Substitutions in a nanobody against a Hymenobacter histidine phosphatase family protein

Target sequence: MRHAEKGTEPANDPPLTPAGEQRALALRAKLKSKPVAAIFTTDTRRTRATVAPLAAALKLTPQVYNPRQLTELATQIKQTYAGKTVVVVGHSNTILETAEALGATRPVPTIGDAEFNYLLEVKVPAQGASTAKATRYGAGQK

Starting nanobody, numbered sequentially rather than by an antibody scheme: QVQLQESGGGLVQAGGSLRLSCAASGNISSFLFVGWYRQAPGKEREFVAAIYVDGDTDYADSVKGRFTISRDNAKNTVYLQMNSLKPEDTAVYYCASITRGYWGQGTQVTVSS

All structures and binding changes here are computed predictions, not measurements.

1. Q: Is the Y52→V, G101→Y mutant worth synthesizing for tighter binding? A: Likely yes; it is predicted to bind better. In CDR2, V52 loses the tyrosine's hydrogen bond to target R28 but still packs against target L25 and R28. In CDR3, Y101 reaches target R45, where glycine made no steady contact. Either substitution could explain the gain, and both enter the parent sequence.

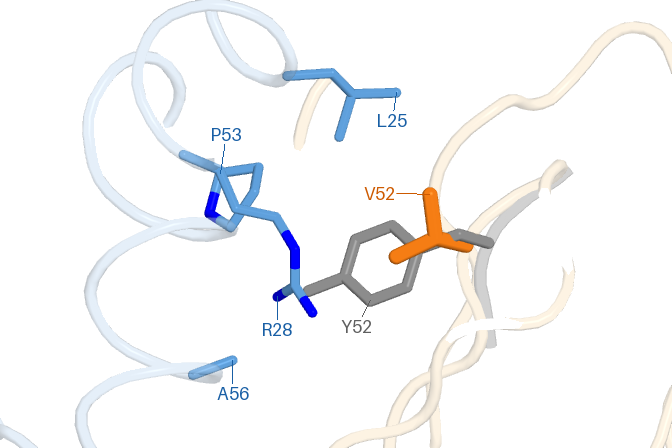
Y52→V near target L25, R28, P53 and A56, with the old side chain gray, the new one orange and target residues blue. Only one of the repeated predictions is pictured each time, with dashes for its possible hydrogen bonds; the text follows the consensus of the predictions, so the two can differ.

2. Q: Is binding diminished by F31→H with V52→E? A: Yes, predicted binding falls, so the parent sequence stays. CDR1 position 31 only grazes target E21 either way. E52 largely gives up valine's packing on target L25 and R28, and binder D56 loses its salt bridges to target R28 and K32. A carboxylate may be ill suited to a spot beside leucine.

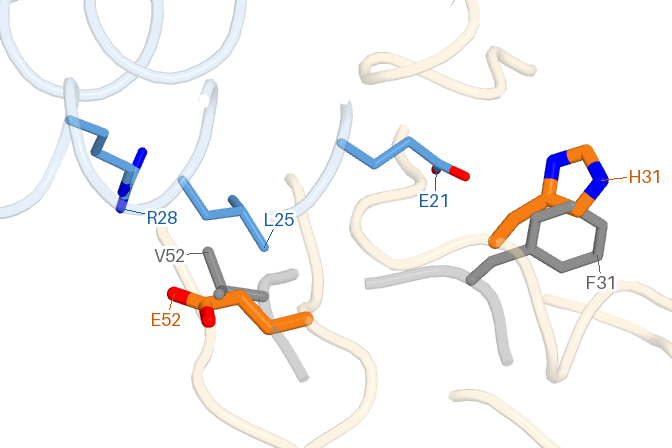
V52→E and F31→H with target E21, L25 and R28.

3. Q: Would T99→L with Y101→H in CDR3 bind better or worse than the parent sequence? A: Far worse, by prediction. Leucine adds contact with target A49 but cannot make threonine's hydrogen bond to target E21, and the backbones of binder L32 and F33 also release E21. H101 still meets target R45. The disrupted bonding around E21 is a plausible cause, and the pair is dropped.

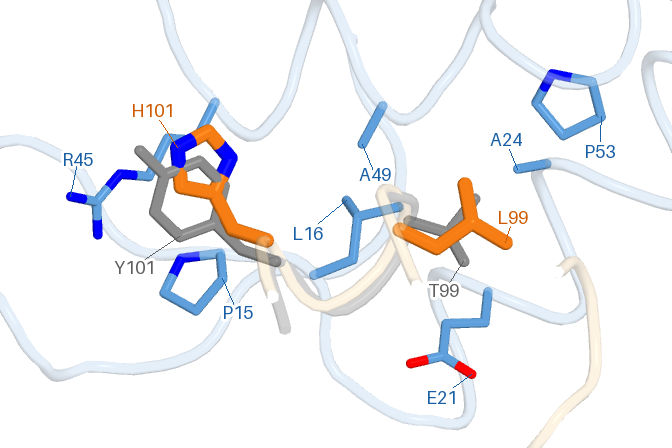
T99→L and Y101→H near target E21, R45, A49 and P53.

4. Q: How does F33→N rate as a change to binding? A: Very harmful, according to the prediction, and it is not kept. In CDR1, F33 packs against target L25 and P53 while its backbone bonds to target E21. Asparagine retains only the L25 contact, probably being too small and polar to cover this nonpolar patch between helices.

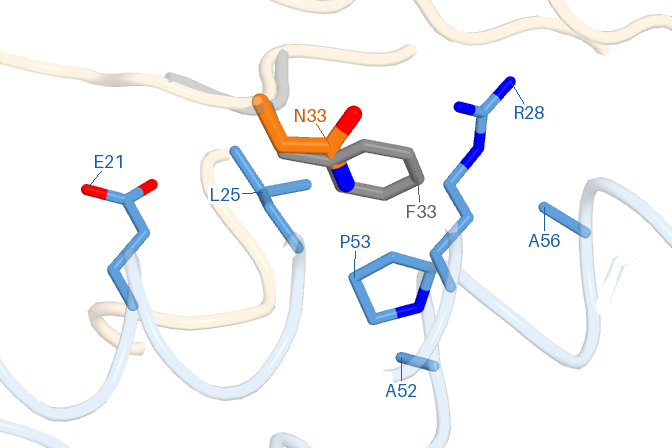
F33→N near target E21, L25 and P53.

5. Q: Does L32→Y with D58→L improve binding? A: No, the mutant is expected to bind worse and is set aside. Y32 keeps leucine's CDR1 contacts and adds a hydrogen bond to target Q22. In CDR2, L58 loses the salt bridge to target R28 and contact with target A56, while binder Y59 loses its backbone bond to target K59. These losses may outweigh the new bond.

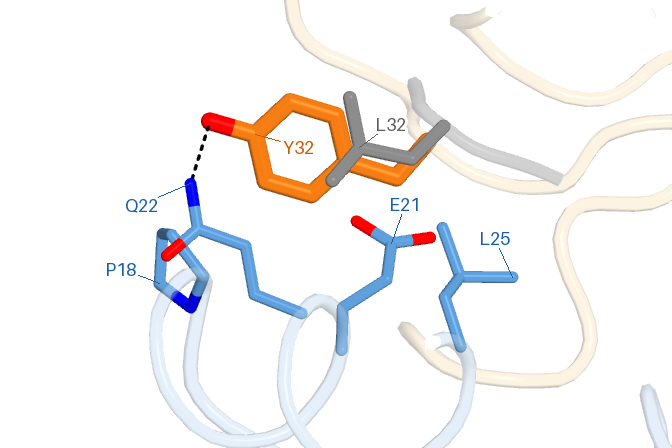
L32→Y beside target P18, E21, Q22 and L25.

6. Q: How does F33→L with Y101→W alter recognition of the target? A: Modelled recognition worsens, leaving the parent sequence in place. Tryptophan spreads beyond target R45 to R48, A49 and A52. However, L33 no longer packs on target L25, and the backbones at binder positions 32 and 33 both release target E21. Wider CDR3 contact apparently cannot make up for a loosened CDR1.

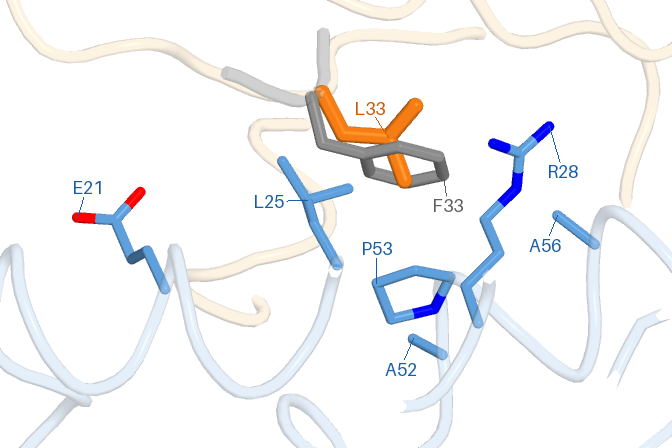
F33→L near target E21, L25 and P53.

7. Q: Is the CDR2 mutant D56→T, D58→S worth making for tighter binding? A: No, it is predicted to bind worse and is discarded. Both aspartates form salt bridges with target R28, and D56 also pairs with target K32. T56 merely packs against R28, while S58 bonds to the backbone of target A56. Neutral hydroxyls seem poor replacements for acids facing this basic patch.

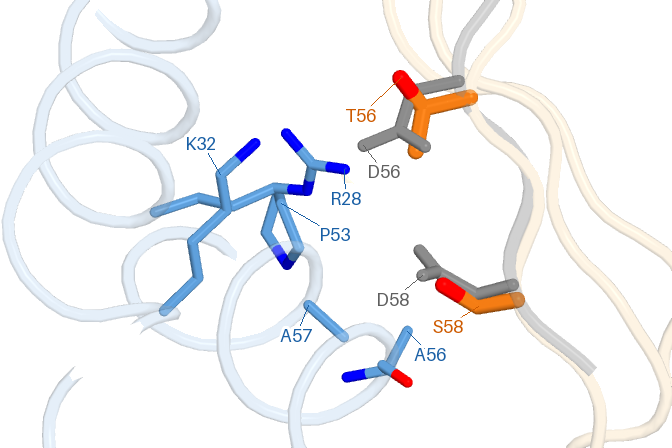
D58→S and D56→T with target R28, K32, A56 and A57.

8. Q: Is binding diminished by D58→Q alone? A: Yes, computed binding is weaker, so aspartate stays. Glutamine still touches target A57 but loses target A56 and the R28 salt bridge. The backbone bond from binder Y59 to target K59 also disappears, as with leucine and serine at 58. This single substitution suggests that the charge helps seat CDR2.

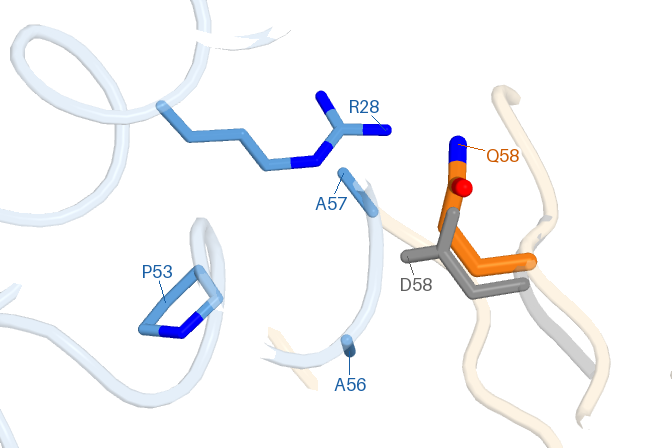
D58→Q near target R28, A56 and A57.

9. Q: Would F31→L bind better or worse than the parent sequence? A: Better, the prediction says, and L31 is carried forward. Both side chains only brush target E21, so local contacts do not explain the gain. A new backbone hydrogen bond between binder T99 and target L16 hints at an indirect effect on how the loops sit.

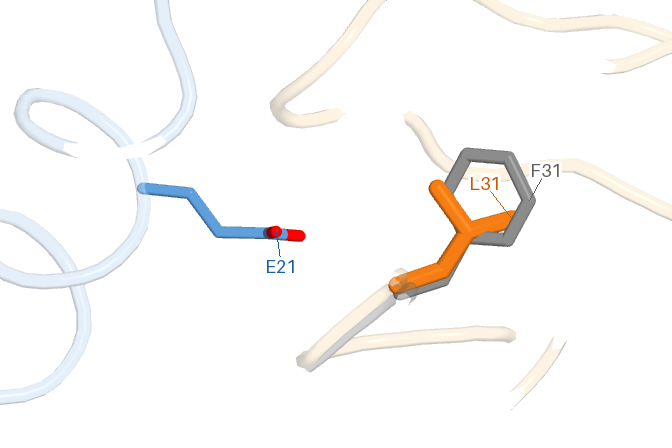
F31→L beside target E21.

10. Q: How does Y59→D with R100→S rate? A: Very harmful to predicted binding, so neither is kept. In CDR2, D59 retains the backbone bond to target K59 and adds a salt bridge to it. In CDR3, R100 bonds to the backbone of target L16 and lies against T17, P18 and E21, whereas serine scarcely reaches the target. Losing arginine's reach is the likelier cause.

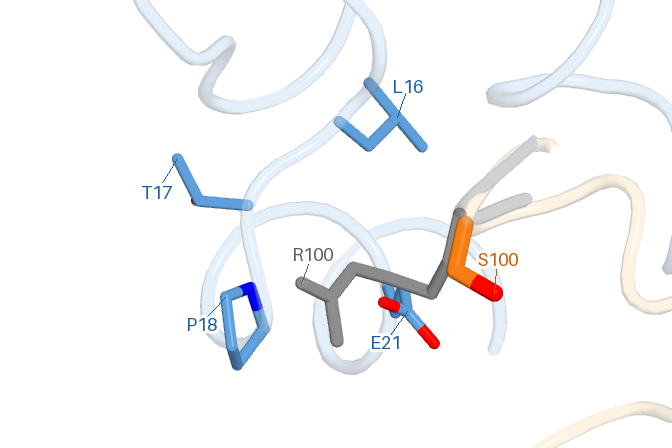
R100→S with target L16, T17, P18 and E21.

11. Q: Does R100→Q with Y101→I improve binding? A: No, predicted binding is far worse, and the parent sequence stands. The substitutions replace the arginine lying along target L16 to P18 and the ring against target R45. The mutant has no reliable modelled placement, so its contacts cannot explain the result.

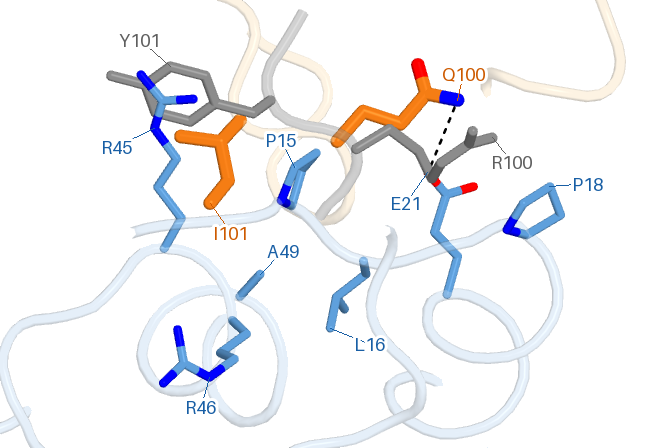
R100→Q and Y101→I near target L16, P18, E21 and R45.

12. Q: How does F33→L with D58→I alter recognition? A: It is predicted to worsen greatly, and the pair is dropped. The mutant lacks both the ring over target L25 and P53 and the acid facing target R28. Weakening two separate anchors could account for this, but the binding geometry is too uncertain to say.

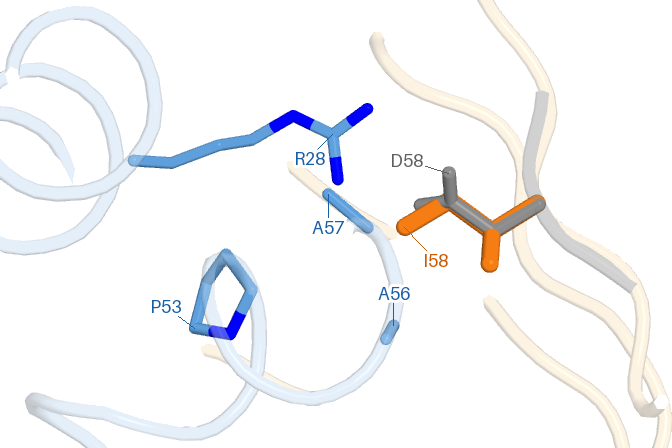
D58→I, laid onto the parent sequence's pose, near target R28, A56 and A57.

13. Q: Is S30→E with D58→E worth synthesizing for tighter binding? A: Probably not; predicted binding is about the same, and the parent sequence is retained. CDR1 position 30 hardly meets target E21 in either form. E58 preserves the salt bridge to target R28 and the packing on A56 and A57, suggesting that charge matters more here than length.

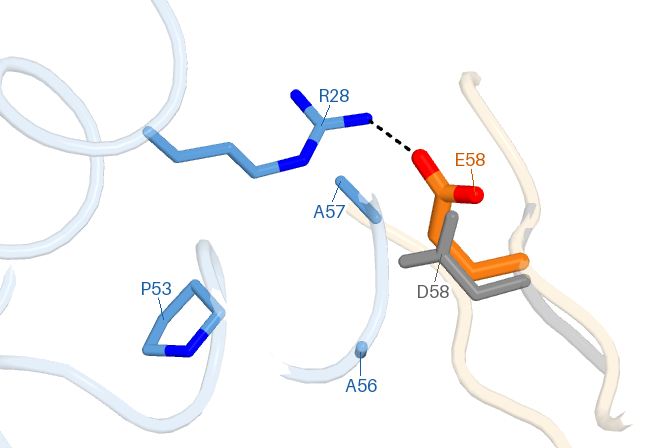
D58→E near target R28, A56 and A57.

14. Q: Is binding diminished by L32→D with R100→Q? A: Yes, it is expected to weaken, so neither is adopted. D32 hydrogen-bonds to target Q22 but loses leucine's packing on E21, Q22 and L25 and its backbone bond to E21. Q100 bonds to target E21 and R45 but leaves the L16 to P18 loop. The new polar contacts seem not to repay these losses.

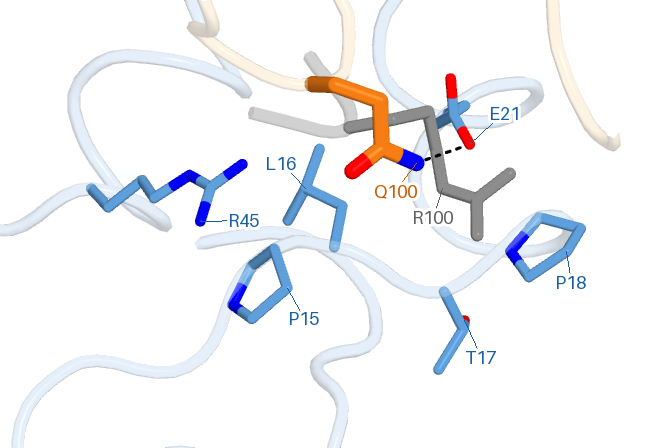
R100→Q near target L16, T17, P18, E21 and R45.

15. Q: Would I98→P in CDR3 bind better or worse than the parent sequence? A: Neither; predicted binding is about equal, and isoleucine stays. Proline packs against target A52 as isoleucine does, so either nonpolar residue seems adequate. The backbone bond from binder T99 to target L16 disappears without evident cost, which argues against that bond being essential.

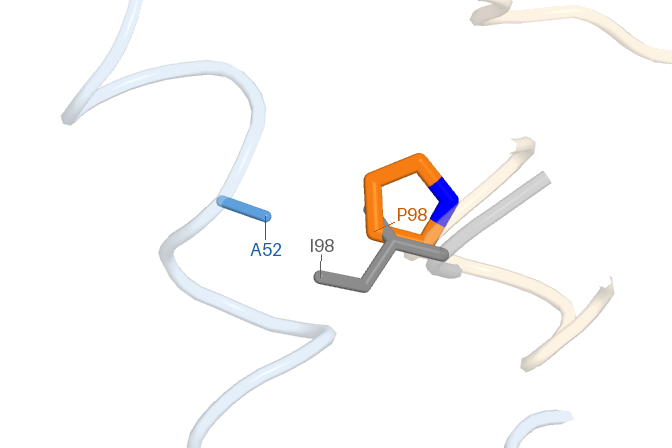
I98→P beside target A52.

16. Q: How does F33→Y with D56→E rate? A: Beneficial, by prediction, and both join the parent sequence. Y33 keeps the packing on target L25 and P53 and the backbone bond to E21. E56 keeps the salt bridges to target R28 and K32. Aromatic shape and negative charge are conserved, but the unchanged contacts do not reveal which substitution helps or why.

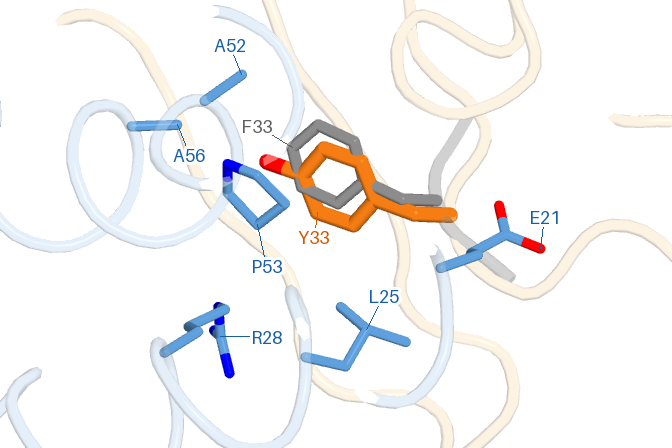
F33→Y near target E21, L25 and P53.

17. Q: Does V34→L with Y101→G improve binding? A: No, computed binding stays about the same, and the parent sequence is unchanged. CDR1 position 34 makes no lasting target contact either way. G101 gives up target R45, while binder V52 gains contact with target R28. The tyrosine appears dispensable here, though the accompanying substitution could mask a loss.

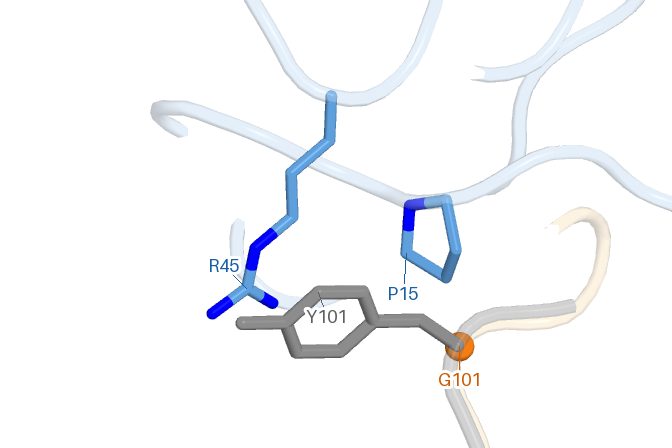
Y101→G near target P15 and R45.

18. Q: How does Y33→K with I98→P alter recognition? A: Predicted recognition becomes far worse, and the pair is not kept. No dependable pose emerges to show new contacts. Since proline alone was tolerated earlier, suspicion falls on lysine, which replaces the ring over target L25 and P53 with a flexible, charged chain.

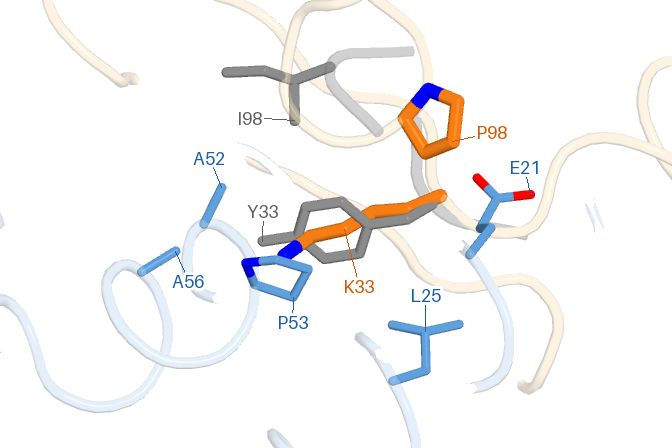
Y33→K and I98→P, laid onto the parent sequence's pose, near target L25, A52 and P53.

The best design carries F31→L, F33→Y, Y52→V, D56→E and G101→Y. It has a confidently modelled interface and is predicted to bind far better than the starting nanobody.

Final sequence: QVQLQESGGGLVQAGGSLRLSCAASGNISSLLYVGWYRQAPGKEREFVAAIVVDGETDYADSVKGRFTISRDNAKNTVYLQMNSLKPEDTAVYYCASITRYYWGQGTQVTVSS

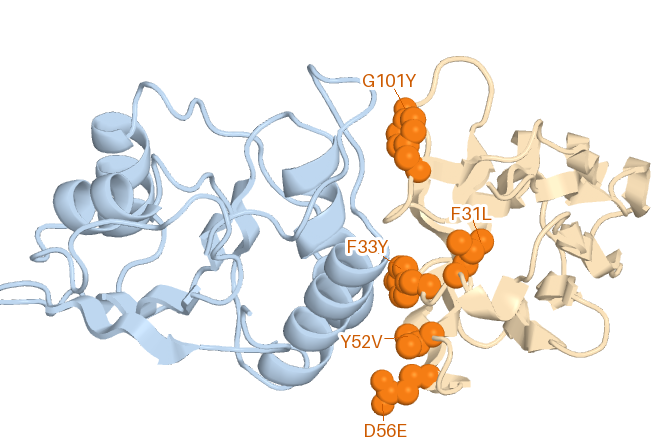
The final complex, with the target pale blue, the binder pale orange and side chains that differ from the start as orange spheres.

Against this target, the predictions favor an aromatic ring at binder position 33 covering target L25 and P53, flanked by nonpolar L32 and V52. They favor acids at binder 56 and 58, with both facing target R28 and the first also reaching K32. Target E21 is best held by the backbones of binder 32 and 33 and by T99, with binder R100 extending along the target's L16 to P18 loop. Leucine is preferred to phenylalanine at binder 31, while positions 98 and 101 appear more flexible.

The predictions discourage nonaromatic residues at binder 33, uncharged residues at 58, and trading established packing or salt bridges for new contacts elsewhere. Acids at 32 or 52, leucine at 99 and shorter residues at 100 also look unfavorable, although each appears only alongside another substitution.